Scientist: The target is the plasmid stabilization system protein from the Bacteroidota/Chlorobiota group.

Target sequence: MSRKVFLSKTAEKKLDKLFKYLITEWSVKVKTDFVEKLDSSLEIIKKQPEIFPESKKGEGLKKCVITKQTILYYRYNSKRINIVTLFDTRQNPKKLDKEI

Starting nanobody, numbered sequentially along the chain: DVQLVESGGGLVQPGGSLRLSCAASGFSVFITSTGWFRQAPGKEREFIGAINVSTGSTYYAVSEKGRFTISRDNSKNTLYLQMNSLRPEDTAVYYCAASYFEPPNLENPNYVDYWGQGTLVTVSS

Co-folded model of the target and the binder:
């Protein structure tokens, strides 16, 4: 059973910003390593979306830690996985409320 | 895994036309663009242009002179390069590329995330 994955506009914008930051302030290698972690996490979510912890921030909202600084938030049902946002763990947690 | 497989290369006479294809598979939802590069013997890899996979918007390299057209068949996840009025200096290995970044960023090859293996185009009289 394979669910379709949908990426929110919020998550798109955050990924673009994060990738440019990683290349500019660190290196292409650092960005590539992050992408590998992101893609690997996505494959796990596609196969077994239920295994990651549920977030207290919203009903049915799941969270997946990509790195120490980045958490991926998603929801799912029998047909779809909706990637809601990426959240920088150094930011005020109340900012997440605007994105879910 | 992302795979990009180019085809359609070959020998063509000056003034001729050729259409290259790039069959893509394994694109995650995070892939934003796909595009074409080429590398002539003894030269660095040169950006030709790219297309946004969700909007279909195209961006051509600043150096592109309008002889090449990029298009994509969304249903087949296949990228095309239509090359017209070919010249001997167009002889190169043509590479398909995919990226997490929007098309204009691919002017810098460091922003390309995946490369195909290339297809050789020879323009000779």
């Amino acid at each position: 059973m394979s669910r379709k994955v949908f990426l929110s506009k919020t998550a798109e914008k955050k990924l673009d910003k994060l990738f440019k930051y990683l290349i500019t302030e660190w290196s292409v290698k650092v960005k590539t390593d992050f992408v590998e972690k992101l893609d690997s996490s996505l494959e796990i979510i596609k196969k077994q979306p239920e295994i990651f912890p549920e977030s207290k921030k919203g009903e049915g909202l799941k969270k997946c830690v990509i790195t120490k600084q980045t958490i991926l938030y998603y929801r799912y049902n029998s047909k779809r996985i909706n990637i809601v946002t990426l959240f920088d763990t150094r930011q005020n947690p109340k900012k997440l409320d605007k994105e879910i | 895994d992302v795979q990009l497989v180019e085809s359609g290369g070959g020998l063509v006479q000056p003034g001729g036309s050729l259409r290259l294809s790039c069959a893509a598979s394994g694109f995650s939802v995070f892939i934003t663009s796909t595009g074409w590069f080429r590398q002539a013997p003894g030269k660095e890899r040169e950006f030709i242009g790219a297309i946004n996979v969700s909007t279909g918007s195209t961006y051509y390299a600043v150096s592109e002179k309008g002889r090449f057209t990029i298009s994509r068949d969304n249903s087949k996840n296949t990228l095309y390069l239509q090359m017209n009025s070919l010249r001997p200096e167009d002889t190169a290995v043509y590479y398909c590329a995919a990226s997490y970044f929007e098309p204009p960023n691919l002017e810098n090859p460091n922003y390309v995330d995946y490369w195909g293996q290339g297809t050789l185009v020879t323009v000779s009289s």

Colleague: All structures and binding outcomes here are predicted by a model, and none is measured in an assay.

Scientist: What does Y111F do in the binder's CDR3 loop?

Colleague: It gives a poorer predicted binder than the starting design, which is our reference, meaning the best design so far. The replacement keeps the aromatic ring and removes its hydroxyl. Neither design has a reliable placement on the target, so contacts cannot explain the difference.

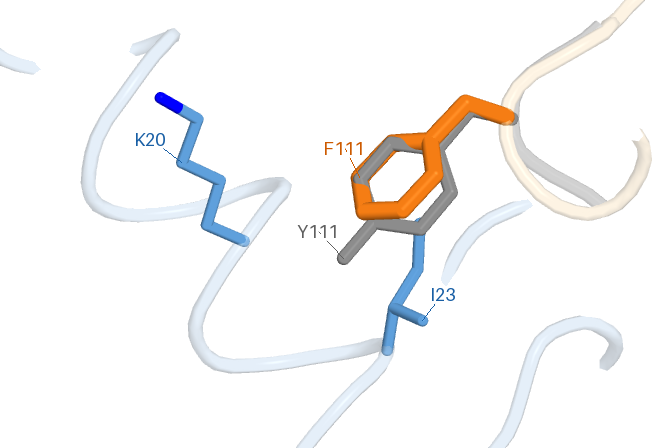
Y111F is shown with target Lys20 and Ile23, with the old side chain gray, the new one orange and target residues blue, as in all close-ups. These views use one predicted model apiece and draw its polar contacts as dashes; some don't hold up in repeat predictions, and the text doesn't count them.

Scientist: How about V29T, in CDR1?

Colleague: Predicted binding is reduced. Threonine has nearly the shape of valine, with a hydroxyl in place of one methyl group. That may point to a preference for a nonpolar side chain, though the pose is uncertain with either residue.

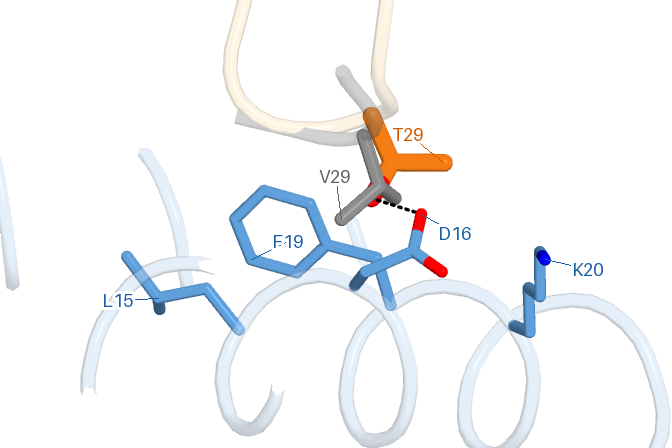
V29T is shown with target Leu15, Asp16, Phe19 and Lys20, the old binder laid onto the new pose.

Scientist: And F101Y, in CDR3?

Colleague: The predicted effect is negative. The added hydroxyl makes a large side chain longer and more polar, and the model remains unsure where the binder sits.

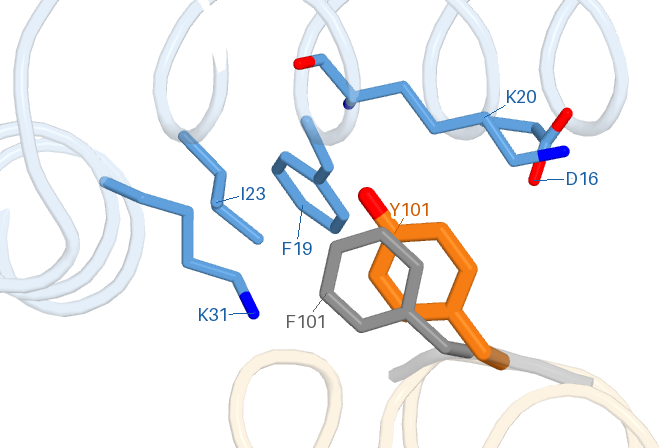
F101Y appears with target Asp16, Phe19, Lys20, Ile23 and Lys31.

Scientist: What happens with S28W in CDR1?

Colleague: By the model, this mutant is less likely to bind than the reference. A small hydrogen-bonding residue gives way to the bulkiest one. Without a trustworthy pose, I cannot say whether the bulk or the missing hydroxyl matters.

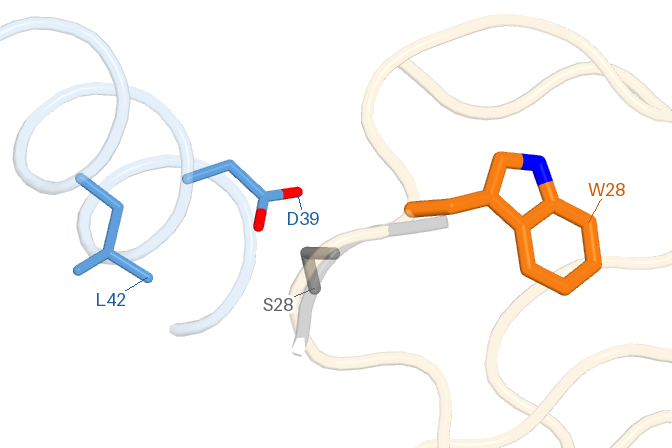
S28W is drawn with target Asp39 and Leu42.

Scientist: Suppose two CDR3 replacements come together, F101K and N110A?

Colleague: The pair makes a poorer predicted binder. One trades a ring for a flexible, positively charged chain, and the other trims an amide to a methyl group. Their effects cannot be separated, and the binding mode is still unresolved.

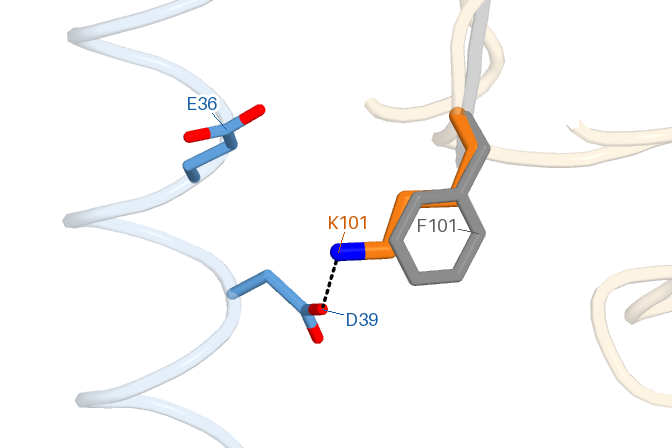
F101K is shown with target Glu36 and Asp39, the old binder superimposed on the new pose.

Scientist: What about N105D, in the same loop?

Colleague: It reduces predicted binding. Aspartate is about the size of asparagine, but it is negatively charged and its side chain cannot donate a hydrogen bond. There are no dependable contacts to show which difference counts.

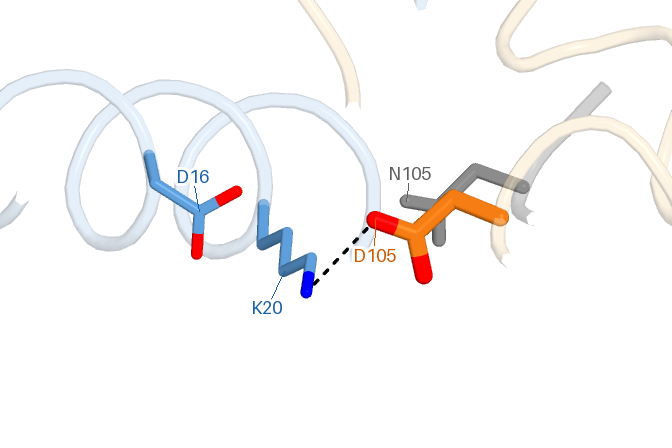
N105D appears with target Asp16 and Lys20.

Scientist: How does S28E in CDR1 fare alongside F101Y in CDR3?

Colleague: The predicted effect is negative, and the pose stays uncertain. F101Y is already unfavorable alone, so this says little about the longer, acidic side chain at binder position 28.

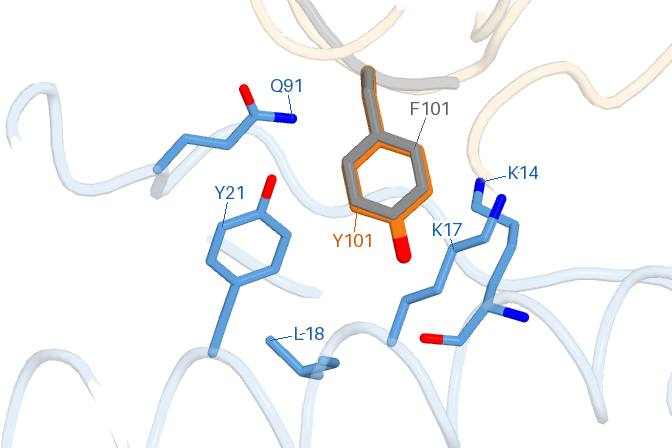
F101Y is shown with target Lys14, Lys17, Leu18, Tyr21 and Gln91, the old binder laid onto the new pose.

Scientist: And F30M, in CDR1?

Colleague: That is a poorer predicted binder than the reference. Methionine keeps the position hydrophobic while exchanging a rigid ring for a flexible, unbranched chain. This does not settle the binder onto a definite site.

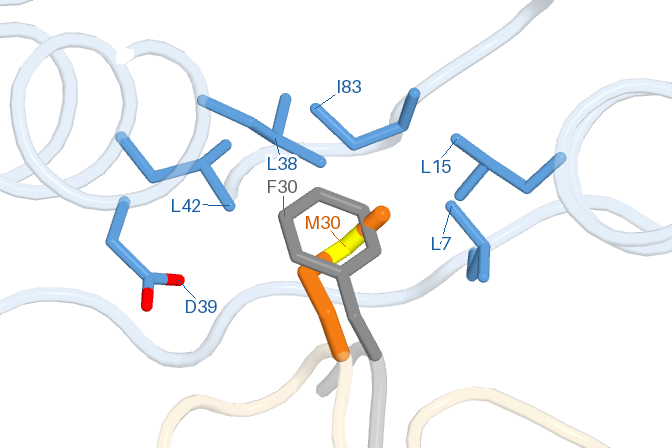
F30M is drawn with target Leu7, Leu15, Leu38, Asp39, Leu42 and Ile83.

Scientist: What comes of I31G in CDR1 with N110D in CDR3?

Colleague: Predicted binding is reduced. Glycine removes a hydrophobic side chain and can loosen a loop, while aspartate adds a negative charge. Either could be responsible, and the modelled complex is too uncertain to help.

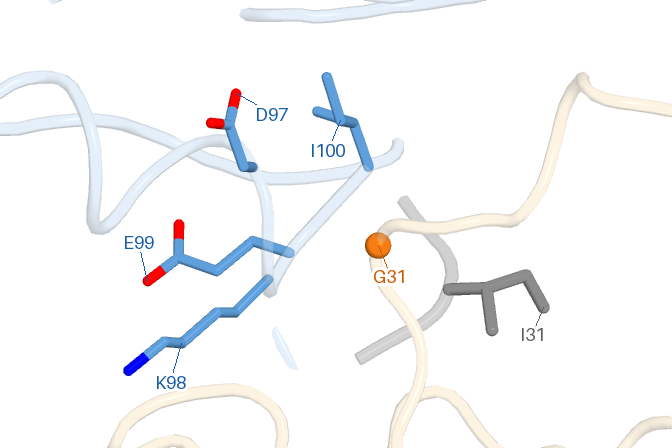
I31G is shown with target Asp97, Lys98, Glu99 and Ile100, the old binder overlaid on the new pose.

Scientist: What does F30V do in CDR1?

Colleague: It leaves the nanobody less likely to bind, by the model, so the starting design remains the reference. Valine is much shorter than phenylalanine and branches next to the backbone. Again there is no firm pose to interpret.

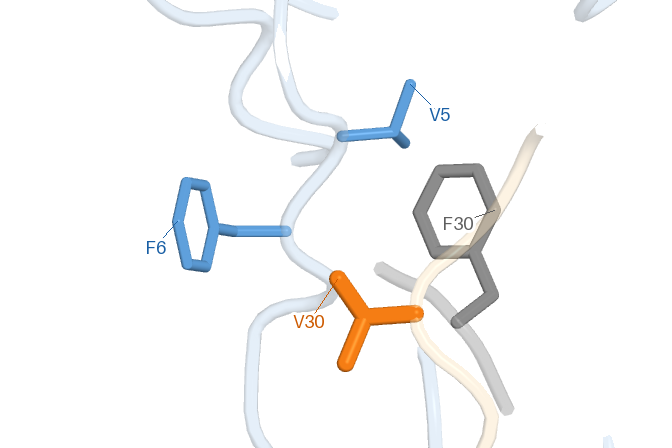
F30V appears with target Val5 and Phe6, the old binder laid onto the new pose.

Scientist: How about F30L in CDR1 with F101L in CDR3?

Colleague: Predicted binding is greatly improved, and this mutant becomes the reference, with both leucines carried forward. The model now places the binder with confidence. Its Leu30 rests against Leu38, Asp39 and Leu42 on a target helix, and its Leu101 lies against target Asp16, Phe19 and Lys20 on another helical stretch.

Scientist: Why might leucine suit those places?

Colleague: It can fit against the target's leucines, the phenylalanine ring and the carbon portions of the charged side chains. Since the old residues are hydrophobic too, I infer that size and shape matter. Neither replacement appears alone, so the credit belongs to the pair. Also, the mutants with methionine or valine at binder position 30 still carry Phe101, so they are not clean comparisons with leucine.

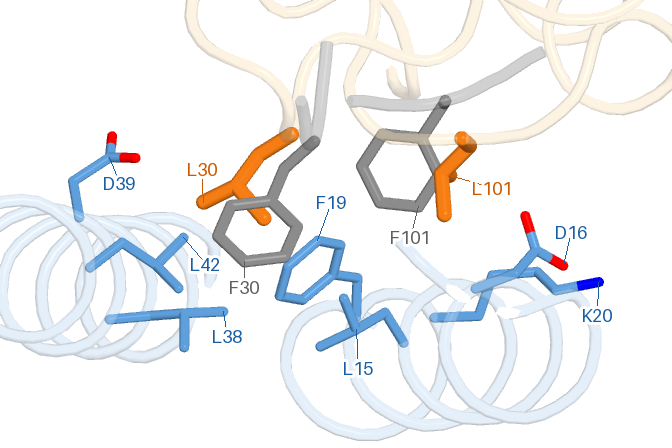
F30L and F101L are shown with target Leu15, Asp16, Phe19, Lys20, Leu38, Asp39 and Leu42.

Scientist: From that reference, what does Y111D do in CDR3?

Colleague: The predicted effect is negative, and tyrosine stays. The binder's Tyr111 leans on target Ile23, whereas aspartate only grazes it. A short, charged side chain is probably a poor substitute for a broad ring covering a hydrophobic residue.

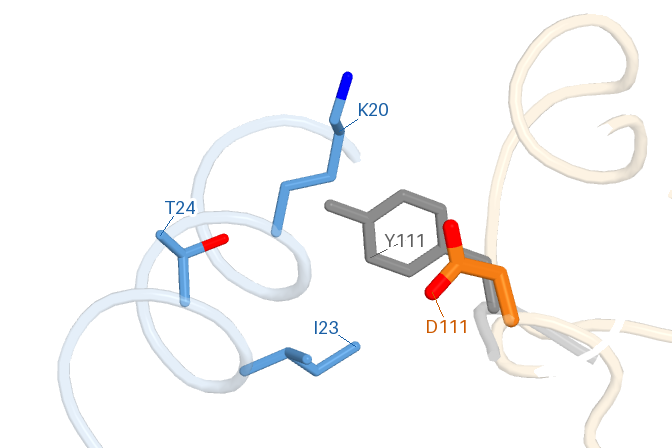
Y111D is drawn with target Lys20, Ile23 and Thr24.

Scientist: And S54Q, in CDR2?

Colleague: Predicted binding is essentially unchanged, so the reference keeps serine. The binder's Ser54 forms a hydrogen bond with target Glu12. The longer glutamine instead bonds to the backbone of Leu7, in a target strand. One polar contact seems to be exchanged for another of similar worth.

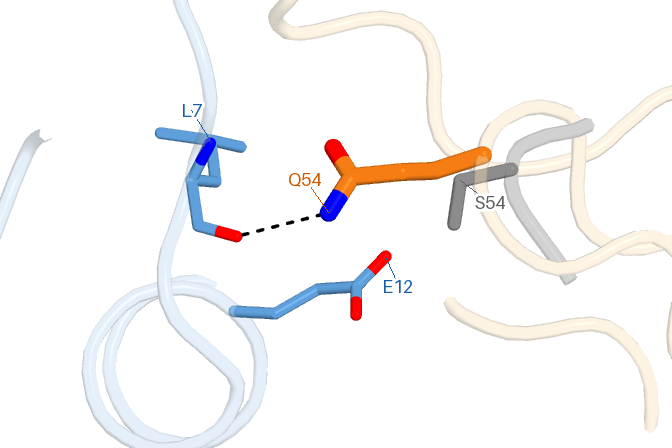
S54Q appears with target Leu7 and Glu12.

Scientist: What happens with L30H in CDR1 plus Y111F in CDR3?

Colleague: This is a far poorer predicted binder. In the reference, Leu30 meets target Leu38, Asp39 and Leu42, and Tyr111 meets target Ile23, but the mutant can no longer be placed reliably. A polar histidine ring plausibly fits badly beside the target's leucines. Still, Y111F is unfavorable by itself in the starting design, so histidine cannot take all the blame.

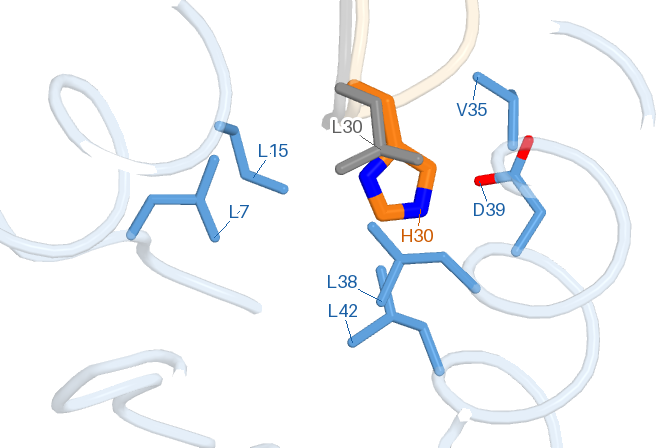
L30H is shown with target Leu7, Leu15, Val35, Leu38, Asp39 and Leu42, the mutant laid onto the earlier design's pose.

Scientist: How does N52R fare, in CDR2?

Colleague: It gives a better predicted binder, which becomes the reference. The binder's Asn52 has no consistent contact with the target, while arginine forms a salt bridge with target Glu12. Its length and positive charge probably let it use an acidic partner that asparagine cannot. Elsewhere, the hydrogen bond from binder Asn105 to target Lys20 disappears, but the gain apparently outweighs that loss.

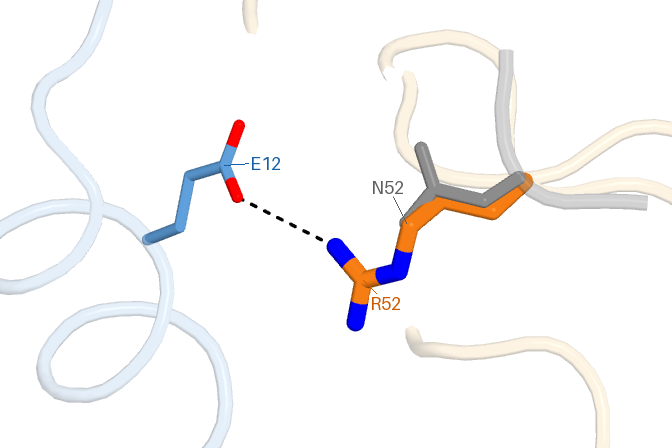
N52R is drawn with target Glu12.

Scientist: With that arginine in place, what about N105S in CDR3?

Colleague: The predicted effect is positive, and serine joins the reference. The binder's Asn105 only brushes target Asp16 and Lys20, whereas Ser105 makes a hydrogen bond to Lys20. The binder's Glu102 also gains a salt bridge with that lysine. The smaller side chain may let the loop arrange both partners around it. Aspartate at position 105 is unfavorable despite a charge that would complement lysine, although that result comes from the starting design with its uncertain pose.

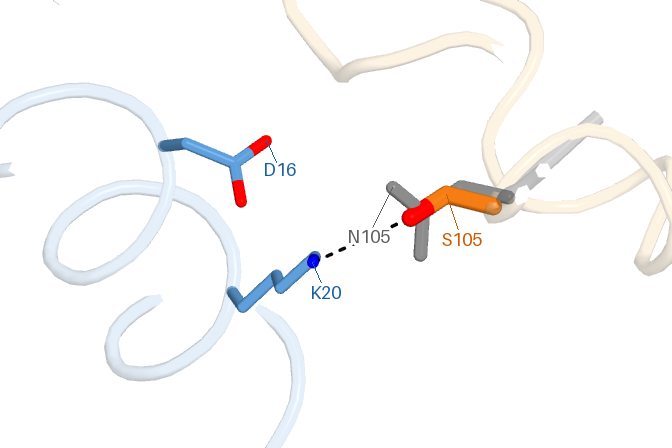
N105S appears with target Asp16 and Lys20.

Scientist: What does D113N do, toward the end of CDR3?

Colleague: Predicted binding is sharply reduced. The binder's Asp113 forms a salt bridge with Lys31 on a target helix, and with asparagine the model loses confidence in the whole pose. The two side chains are almost the same size, which suggests that the negative charge is important.

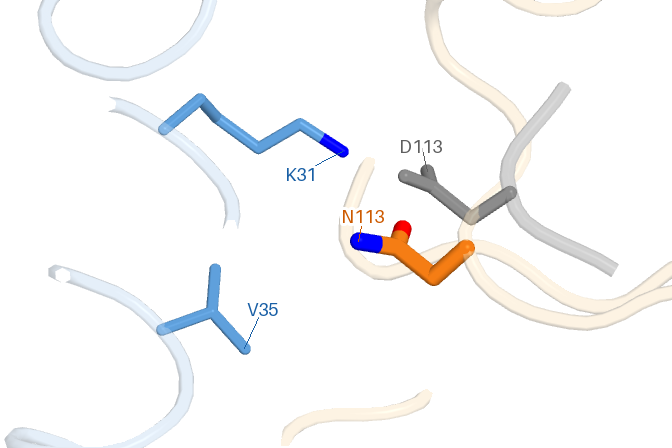
D113N is shown with target Lys31 and Val35.

Scientist: And D113E, at the same position?

Colleague: By the model, that mutant is far less likely to bind, so aspartate stays. Glutamate keeps the salt bridge with target Lys31, but other loops lose contacts. The binder's Ser28 no longer hydrogen-bonds to target Asp39, its Leu30 loses touch with that same residue, and its Ser54 loses the hydrogen bond to target Glu12. The extra methylene may shift the binder as a whole. Taken with the asparagine result, this implies that both charge and length matter.

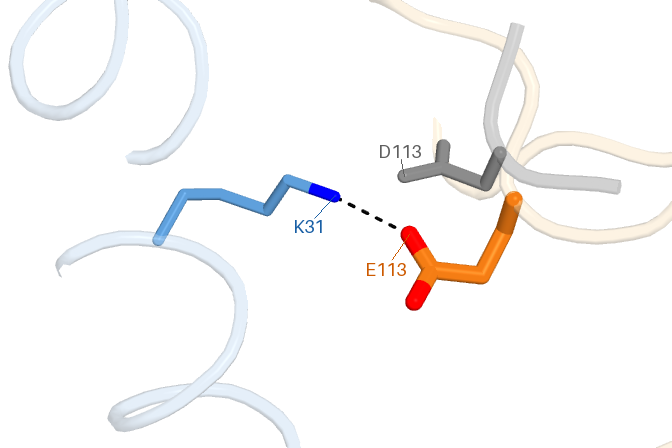
D113E is drawn with target Lys31.

Scientist: What comes of S28T in CDR1 with L101F in CDR3?

Colleague: The predicted effect is strongly negative, and neither replacement is kept. Threonine preserves serine's hydrogen bond to target Asp39. Phenylalanine keeps leucine's contacts with target Phe19 and Lys20 and adds Ile23, while binder Tyr111 gains contact with Lys20. However, binder Leu30 parts from target Asp39, and binder Glu102 loses both its contact with target Asp16 and its salt bridge with Lys20.

The larger ring may crowd the loop, which would fit the poor predictions for the other designs with a ring at position 101. Threonine's extra methyl could also disturb CDR1, and this mutant cannot distinguish the two explanations.

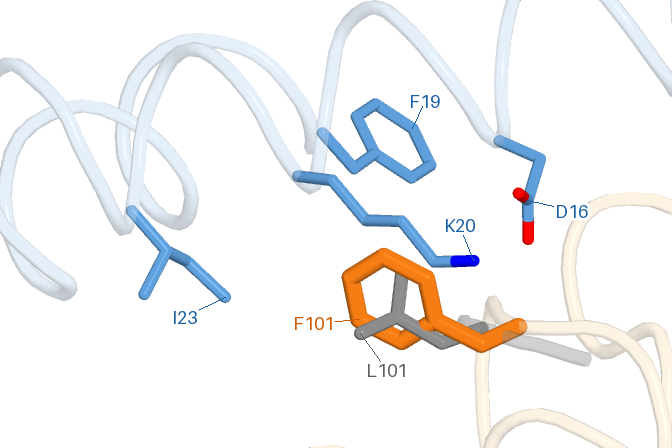
L101F appears with target Asp16, Phe19, Lys20 and Ile23.

Scientist: Which design ranks highest overall?

Colleague: The one carrying F30L, N52R, F101L and N105S. It is a far better predicted binder than the starting design, and its interface is modelled with confidence.

Its sequence is: DVQLVESGGGLVQPGGSLRLSCAASGFSVLITSTGWFRQAPGKEREFIGAIRVSTGSTYYAVSEKGRFTISRDNSKNTLYLQMNSLRPEDTAVYYCAASYLEPPSLENPNYVDYWGQGTLVTVSS

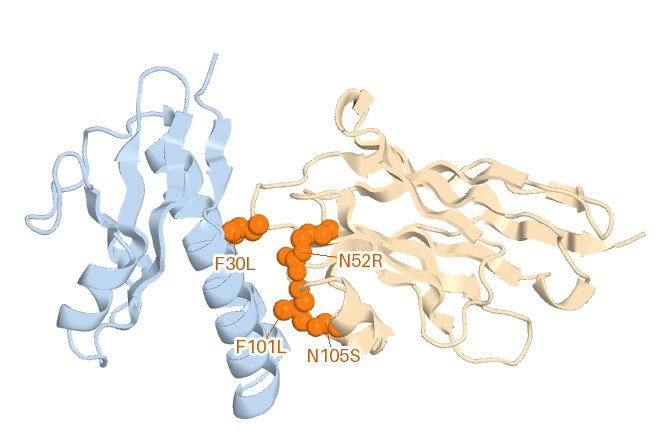
The whole final complex is shown with the target pale blue, the binder pale orange and the side chains that differ from the start as orange spheres.

Scientist: So what does this target want from a binder?

Colleague: The predictions favor hydrophobic contact with its helices, especially through the pair of leucines at binder positions 30 and 101, facing target Leu38 and Leu42 on one side and Phe19 and Lys20 on the other. Around them, binder Val29 sits against the target's strand residues Val5 and Leu7, binder Tyr100 against target Phe19 and Val35, and binder Tyr111 against target Ile23. No replacement tests Tyr100, so its role rests on the modelled structure alone.

They also favor partners of suitable length for the target's charged residues. A short acid at binder position 113 pairs with target Lys31, and a long arginine at 52 reaches target Glu12. The binder's Ser105 and Glu102 share target Lys20, even though this leaves Glu102 near the like charge of target Asp16. Its Ser28 hydrogen-bonds to target Asp39, while position 54 accepts serine or glutamine about equally.

Scientist: And what should a design avoid?

Colleague: The predictions argue most clearly against neutralizing or lengthening the binder's Asp113, and they also disfavor exchanging its Tyr111 for a small acid. With less certainty, because the evidence comes from paired replacements or unsettled poses, they disfavor rings at binder positions 30 and 101, larger residues at 28 and a polar one at 29. Keeping or adding a local contact is not enough for better predicted binding, so each replacement needs to be judged across the whole interface.